Editing a nanobody against the phosphocarrier protein HPr

The target is an HPr family phosphocarrier protein from Bacillota: MTKKMQLARIEDVKAFVRFAMTRDYDMELSSGRYVVDAKSIMGIFSLDLTRPMVLTAHCDADAELDAAVAPYLYTEE

The starting nanobody, numbered sequentially rather than by an antibody scheme, is: QVQLQESGGGLVQAGGSLRLSCAVSGISISINNMYWYRQAPGKQRELVAIILINGKTAYADSAKGRFTISRDNTKNTVYLQMDNLKPEDTAVYYCNAERGLAEYWGQGTQVTVSS

Predicted complex (target, then binder):
Amino acid sequence: MTKKMQLARIEDVKAFVRFAMTRDYDMELSSGRYVVDAKSIMGIFSLDLTRPMVLTAHCDADAELDAAVAPYLYTEE
Amino acid sequence: QVQLQESGGGLVQAGGSLRLSCAVSGISISINNMYWYRQAPGKQRELVAIILINGKTAYADSAKGRFTISRDNTKNTVYLQMDNLKPEDTAVYYCNAERGLAEYWGQGTQVTVSS
């Protein structure tokens, strides 16, 4: 599954990484040609946080993921 | 037993500087991500500065250009140099250590900036 999102503040990065570390499936964040492990705070800080990014979560359905991503969802409208 | 103890707070006039210290025992700062937070009265605690295990730093917009986080692994101590202080920087400042999901907090040190 994929979600378009933005982690604009450094506290958003820390909070999301802590959630990601609780999941037993792989997750990546991508921005342009860069792809990083969503469980790696060092990886995320290599991305341009002023721009939206795409979360790819290798899971079927996870209501806790949906809730955790909700504050950061990016909509073009 | 893990202990983070902040020091270096106090009263300072606007435009002044302070250096906060966070002395850590029971864990090594070299394998923990280290953070400074602050909480002003009636406000939510906010993250101010990050220093990661590889030495990379990041700052909240309110701190950029004025605050510098650093560490001395041999003293197991993290620092926050605060320059050009403003009254809005008045808060209790907290040191925080994190490795994976494990997280540790200090008791805080008061910083008061008068105009």
């Amino acid at each position: 599954m994929t979600k378009k999102m933005q982690l604009a503040r450094i506290e958003d990065v820390k909070a999301f990484v802590r959630f990601a570390m609780t999941r037993d499936y792989d997750m990546e964040l991508s921005s342009g040609r860069y792809v990083v492990d969503a469980k790696s705070i060092m990886g995320i800080f290599s991305l341009d946080l002023t721009r939206p990014m795409v979360l790819t979560a290798h899971c079927d359905a996870d209501a806790e993921l949906d809730a955790a991503v909700a504050p950061y969802l990016y909509t073009e409208e | 037993q893990v202990q983070l103890q902040e020091s270096g707070g106090g009263l300072v006039q606007a435009g002044g500087s302070l250096r906060l210290s966070c002395a850590v025992s029971g864990i090594s700062i070299s394998i923990n991500n280290m953070y400074w937070y602050r909480q002003a009265p009636g406000k939510q605690r906010e993250l101010v500065a990050i220093i990661l295990i590889n030495g990379k730093t990041a700052y909240a917009d309110s701190a950029k250009g004025r605050f510098t986080i650093s560490r001395d692994n041999t003293k197991n101590t993290v620092y926050l140099q605060m320059d050009n202080l403003k009254p809005e920087d008045t808060a209790v400042y907290y040191c925080n250590a994190e490795r994976g999901l494990a997280e540790y907090w200090g008791q805080g040190t008061q910083v008061t900036v008068s105009s």

Every structure and binding outcome here comes from computation, not from experiment.

Problem: Would you keep the L101P mutant or drop it, going by the prediction?

Solution: Drop it; predicted binding suffers. The binder's L101, in CDR3, rests against the target's helical R18, M21 and T22 and forms a backbone hydrogen bond to R18. Proline, probably too short and rigid, holds none of these, and the binder's E103 loses its salt bridge to the target's K14.

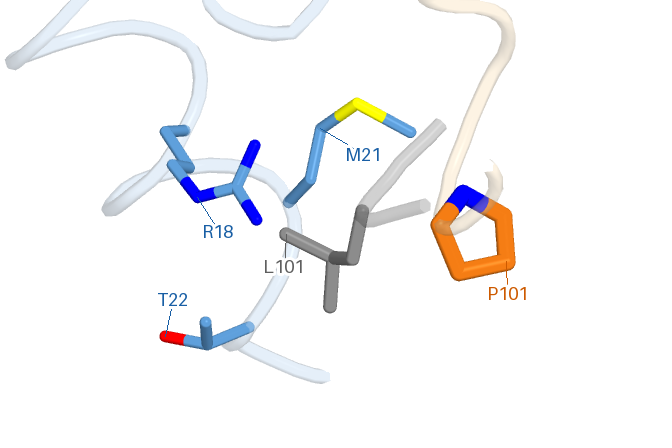
L101P beside the target's R18, M21 and T22, with the old side chain gray, the new one orange and target residues blue. Only one of the repeated predictions is pictured each time, with dashes for its possible hydrogen bonds; the description keeps to bonds found in a majority of the models.

Problem: Is the nanobody predicted to be a worse binder after L101F than the running best is?

Solution: Yes, it is predicted to bind worse. Phenylalanine keeps only the contact with the target's M21. Both side chains are hydrophobic, so leucine's shape seems to matter. The starting design remains the running best.

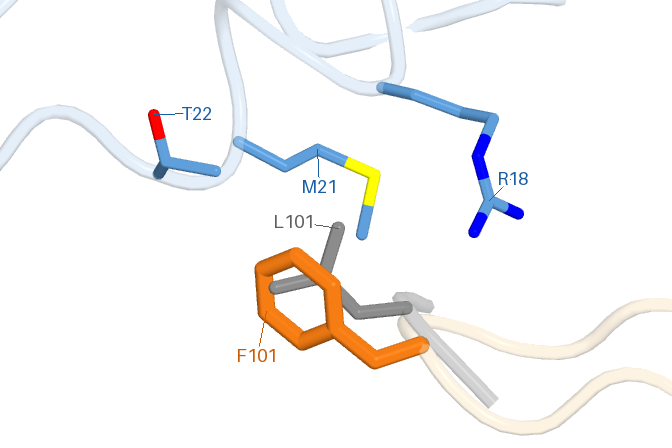
L101F with the target's R18, M21 and T22.

Problem: Is the Y35W mutant expected to bind the target worse?

Solution: Yes, far worse in the model. The binder's Y35, in CDR1, lies against the target's K14. With tryptophan, no reliable complex emerges, perhaps because this spot closely matches tyrosine's dimensions.

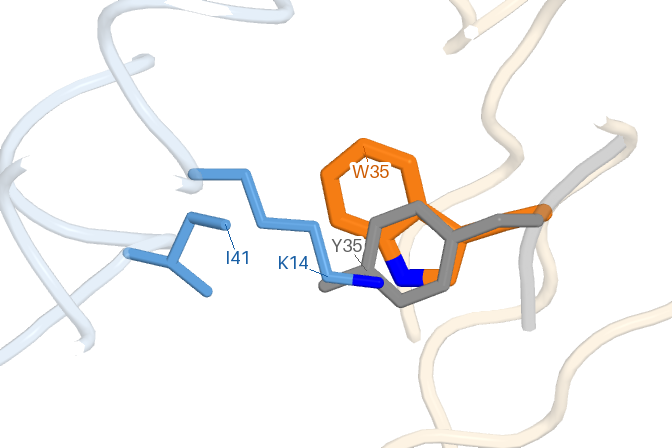
Y35W with the target's K14 and I41.

Problem: Does K56L make the modelled binder stickier to the target?

Solution: Yes, it is predicted to be stickier, and becomes the running best. Both lysine and leucine at this CDR2 position touch the target's F45. An uncharged, hydrophobic side chain plausibly makes a better neighbour for that aromatic ring.

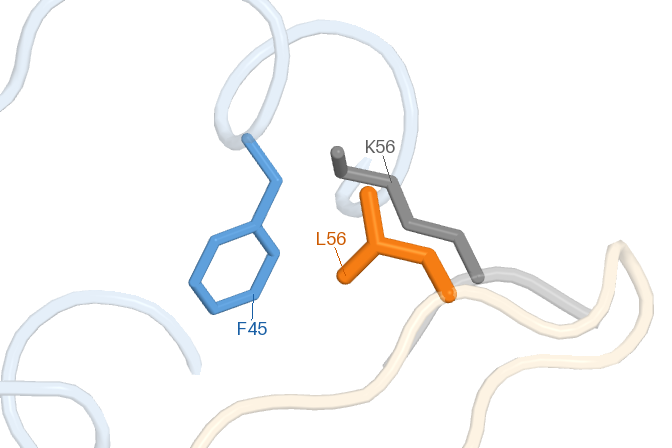
K56L with the target's F45.

Problem: Suppose I introduce E98D. What happens to predicted binding?

Solution: It decreases sharply. In the running best, E98 of CDR3 forms a salt bridge with the target's R18. Aspartate pairs with both K14 and R18, but the binder's L101 loses its hydrogen bond and packing with R18. The shorter acid may satisfy the charges at the expense of the loop's fit.

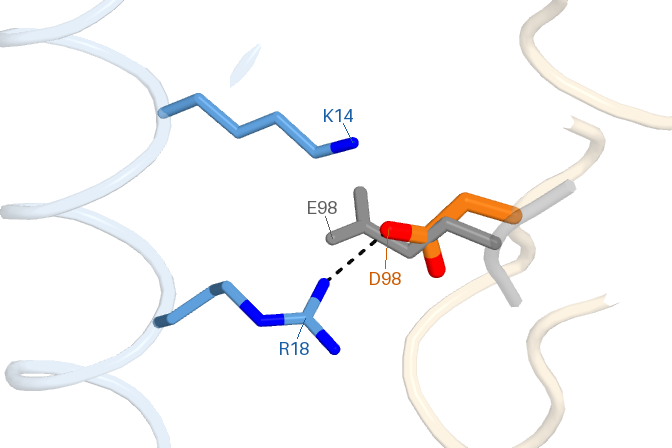
E98D with the target's K14 and R18.

Problem: Is the mutant with L56Y and L101V expected to keep, gain or lose binding?

Solution: It is likely to lose a great deal. Tyrosine still meets the target's F45, though the binder's A58 no longer does. Valine keeps the backbone bond to R18 but packs against M21 alone. Its shorter reach is a plausible cause, but the two edits cannot be separated.

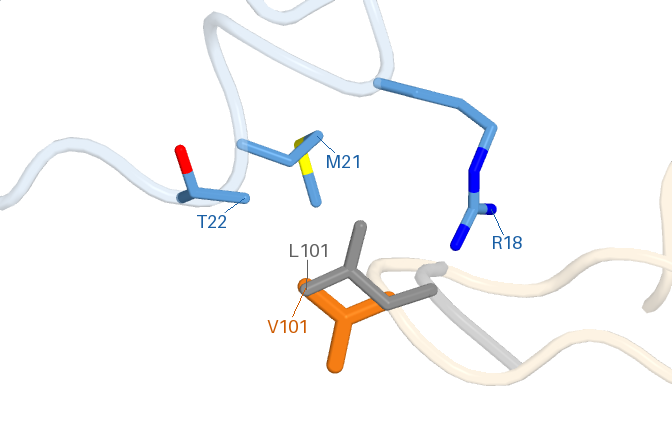
L101V with the target's R18, M21 and T22.

Problem: On the modelled result, would you keep L56F or drop it?

Solution: Keep it; predicted binding improves, making this the running best. The partner is still the target's F45, but a phenyl ring probably offers it a broader nonpolar surface than leucine does.

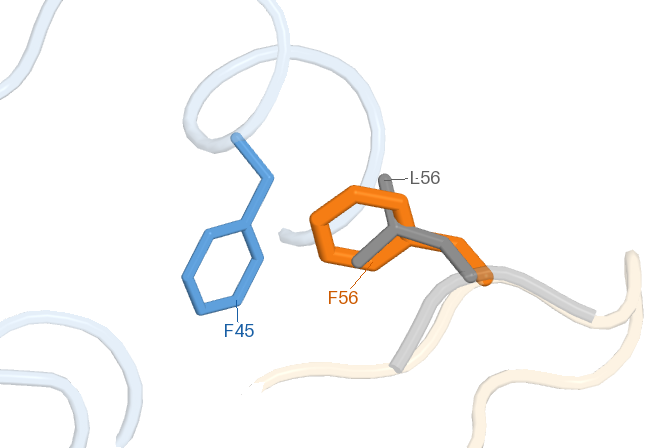
L56F with the target's F45.

Problem: After Y35R and G100I, is this predicted to be a worse binder than the running best?

Solution: Yes, much worse, with no dependable placement on the target. Arginine puts a positive charge where tyrosine lay against the target's positive K14. Isoleucine adds bulk in CDR3, where G100 only grazed the target's R18 and M21. Either could be responsible.

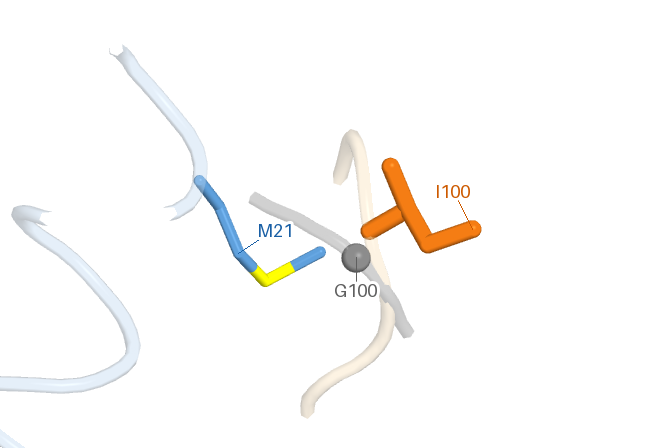
G100I near the target's M21, with the mutant laid onto the earlier design's pose.

Problem: Is the mutant carrying L52Y and N54Q expected to bind worse?

Solution: Yes, far worse by prediction. In CDR2, L52 nestles against the target's I41 and M42, and N54 against M42. Both replacements are larger and may crowd this patch, but the model settles on no convincing complex that could show it.

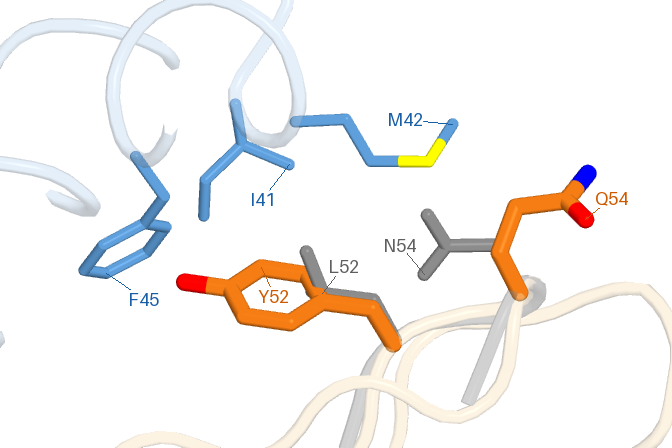
L52Y and N54Q near the target's I41, M42 and F45, with the mutant laid onto the earlier design's pose.

Problem: Do I53M and L101V make the binder stickier in the model?

Solution: No, much less sticky. The binder's I53, in CDR2, touches the target's M42, whereas methionine finds no lasting partner. V101 retains only the backbone bond to R18. L101V now appears in two poorly scoring pairs, which is suggestive, but it is never tested alone.

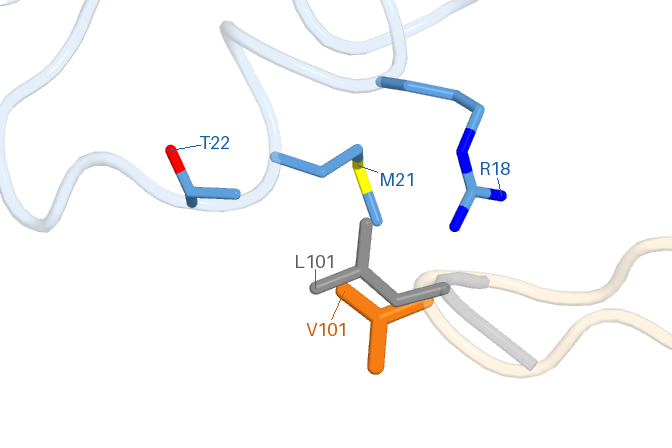
L101V with the target's R18, M21 and T22.

Problem: If I introduce Y35I, what happens to computed binding?

Solution: It falls steeply. Isoleucine hardly reaches the target's K14. The binder's I50 loses the target's I10 and F45, and its N96 loses a hydrogen bond to K14. New contacts from the binder's L47 and A58 do not compensate. Tyrosine seems to help seat the surrounding interface.

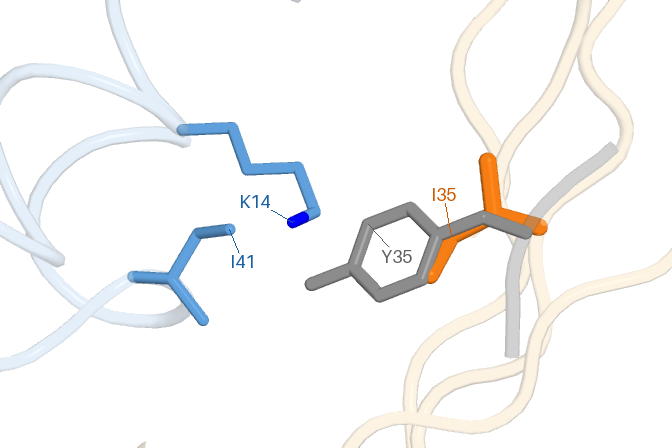
Y35I with the target's K14 and I41.

Problem: Should a mutant with E98D and G100V keep, gain or lose predicted binding?

Solution: It is likely to lose heavily. D98 pairs with the target's K14 and R18, while V100 gains a backbone bond to R18 and contact with M21. The binder's L101, however, loses its hold on both R18 and M21. E98D is already costly alone, so valine's share is unclear.

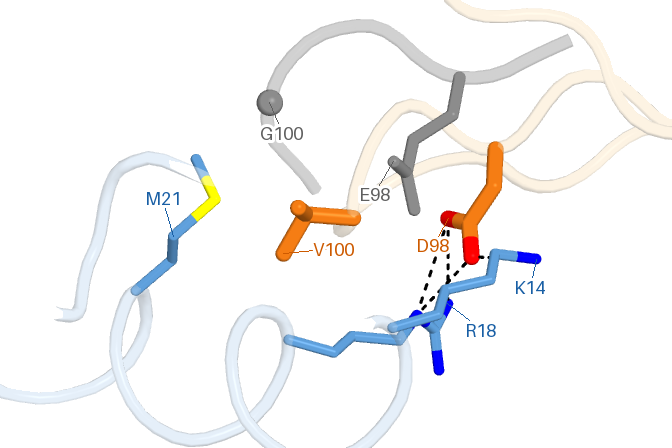
E98D and G100V with the target's K14, R18 and M21.

Problem: Would the prediction have you keep L52E or drop it?

Solution: Drop it; modelled binding suffers badly. Glutamate keeps the target's I41 but loses M42, and its charge probably suits this oily patch poorly. The binder's I50, N54 and N96 also lose contacts, and its E46 ends up near the target's like-charged E11.

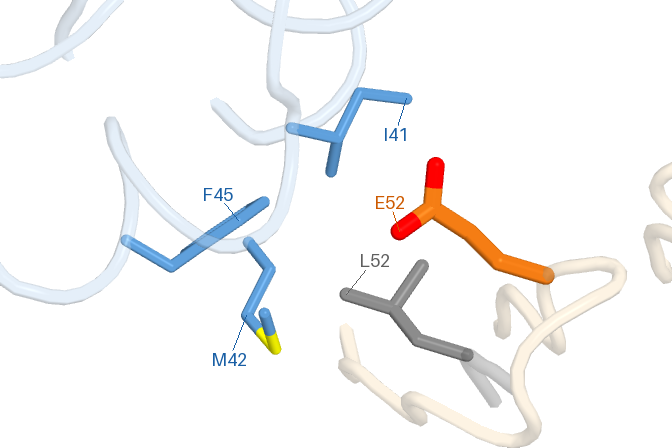
L52E with the target's I41, M42 and F45.

Problem: Does A58R leave a worse predicted binder than the running best?

Solution: Yes, a far worse one. The small A58 of CDR2 sits against the target's F45. With arginine, the model finds no trustworthy binding arrangement, suggesting little room for a long, charged side chain.

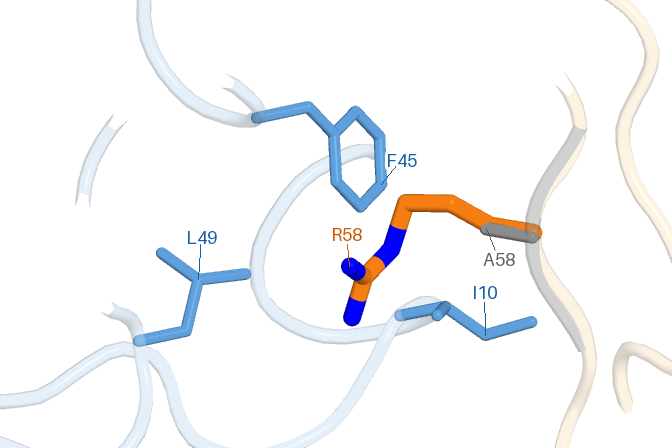
A58R near the target's I10, F45 and L49, with the mutant laid onto the earlier design's pose.

Problem: Is the L52I mutant predicted to bind the target worse?

Solution: Yes, much worse in the model. Isoleucine touches the target's I41 and M42 just as leucine does, so the contacts do not explain the loss. Branching nearer the backbone may spoil the fit.

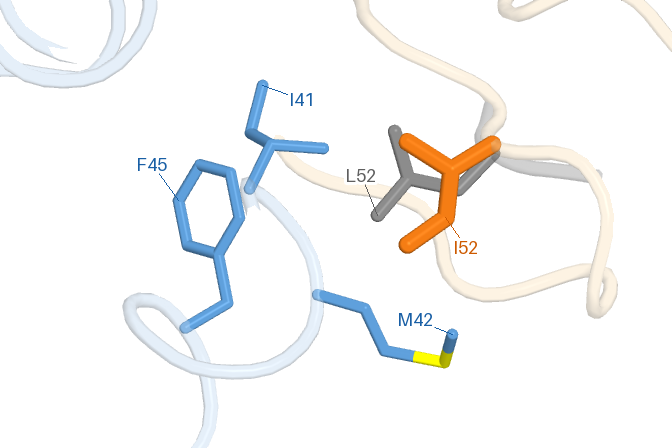
L52I with the target's I41, M42 and F45.

Problem: Are I53T and N96L together expected to make the binder stickier?

Solution: Yes, stickier by prediction, and both edits join the running best. T53 only brushes the target's M42, and L96, in CDR3, gives up asparagine's hydrogen bond to K14. These lighter contacts do not account for the gain, and neither edit can be credited alone.

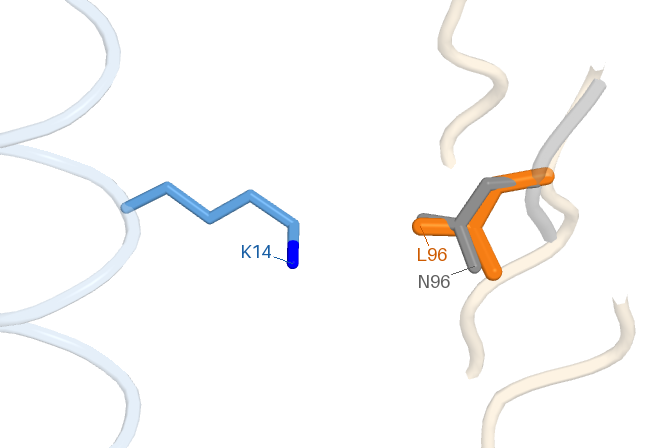
N96L with the target's K14.

Problem: Say I introduce T53F and F56G. What does predicted binding do?

Solution: It decreases. F53 makes firmer contact with the target's M42, but glycine has no side chain to offer F45. Losing that ring contact may outweigh the new one, though the edits are not tested separately.

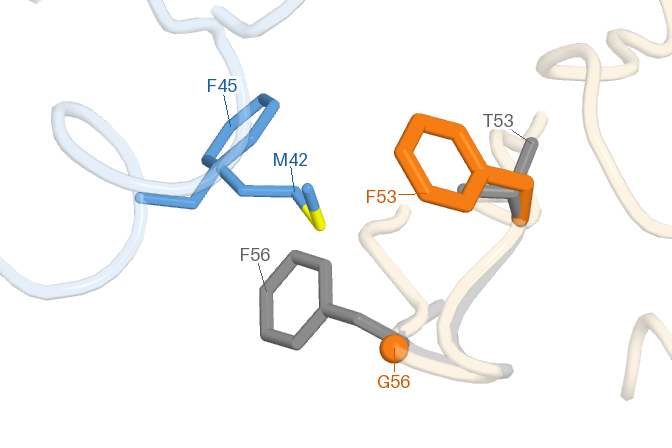
T53F and F56G with the target's M42 and F45.

Problem: With L52Y and Y59K, is the binder expected to keep, gain or lose binding?

Solution: It is likely to lose a lot, and no credible complex is modelled. The edits replace the leucine lying against the target's I41 and M42 and a CDR2 tyrosine that skims its I10. L52Y is the likelier cause, given the other results at 52, but it is not isolated.

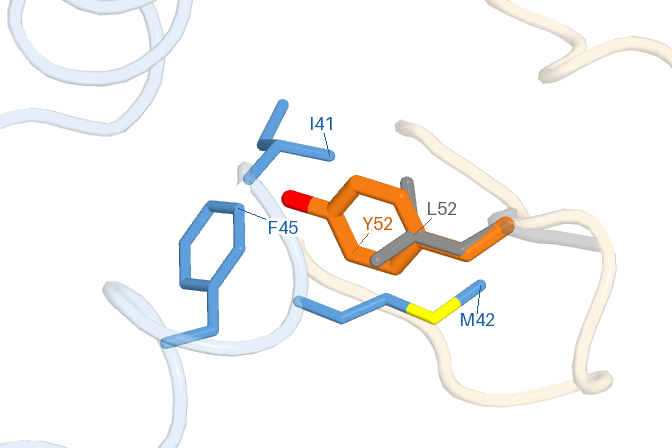
L52Y near the target's I41, M42 and F45, with the mutant laid onto the earlier design's pose.

The overall best carries I53T, K56F and N96L, and is predicted to bind far better than the start, with a confidently modelled interface: QVQLQESGGGLVQAGGSLRLSCAVSGISISINNMYWYRQAPGKQRELVAIILTNGFTAYADSAKGRFTISRDNTKNTVYLQMDNLKPEDTAVYYCLAERGLAEYWGQGTQVTVSS

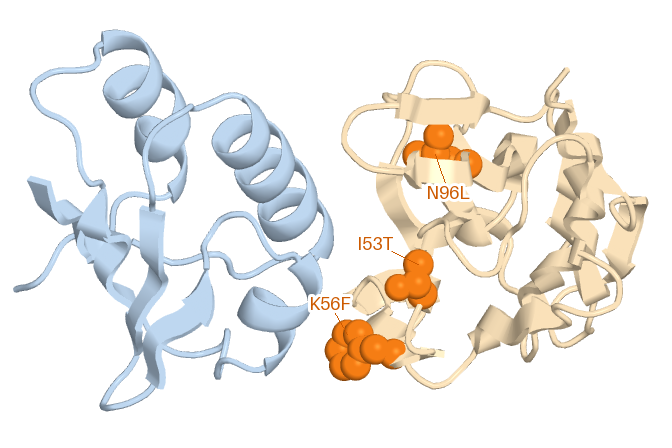
The whole final complex, with the target pale blue, the binder pale orange and side chains that differ from the start as orange spheres.

On the target's hydrophobic I10, I41, M42 and F45, the predictions favor closely fitted nonpolar side chains from the binder: phenylalanine at 56, leucine at 52 and a small alanine at 58, supported by L47, I50 and N54. Around the target's basic K14 and R18, they favor the binder's Y35, a hydrogen bond from Y37, and salt bridges from E98 and E103, with L101 spanning the target's R18, M21 and T22. T53 and L96 are favored as a pair.

The predictions argue against putting charge at the binder's 52 or 58, shortening the acid at 98, or replacing Y35, L52 or L101, even with similar residues. An added salt bridge does not guarantee better predicted binding, especially when neighbouring packing is lost.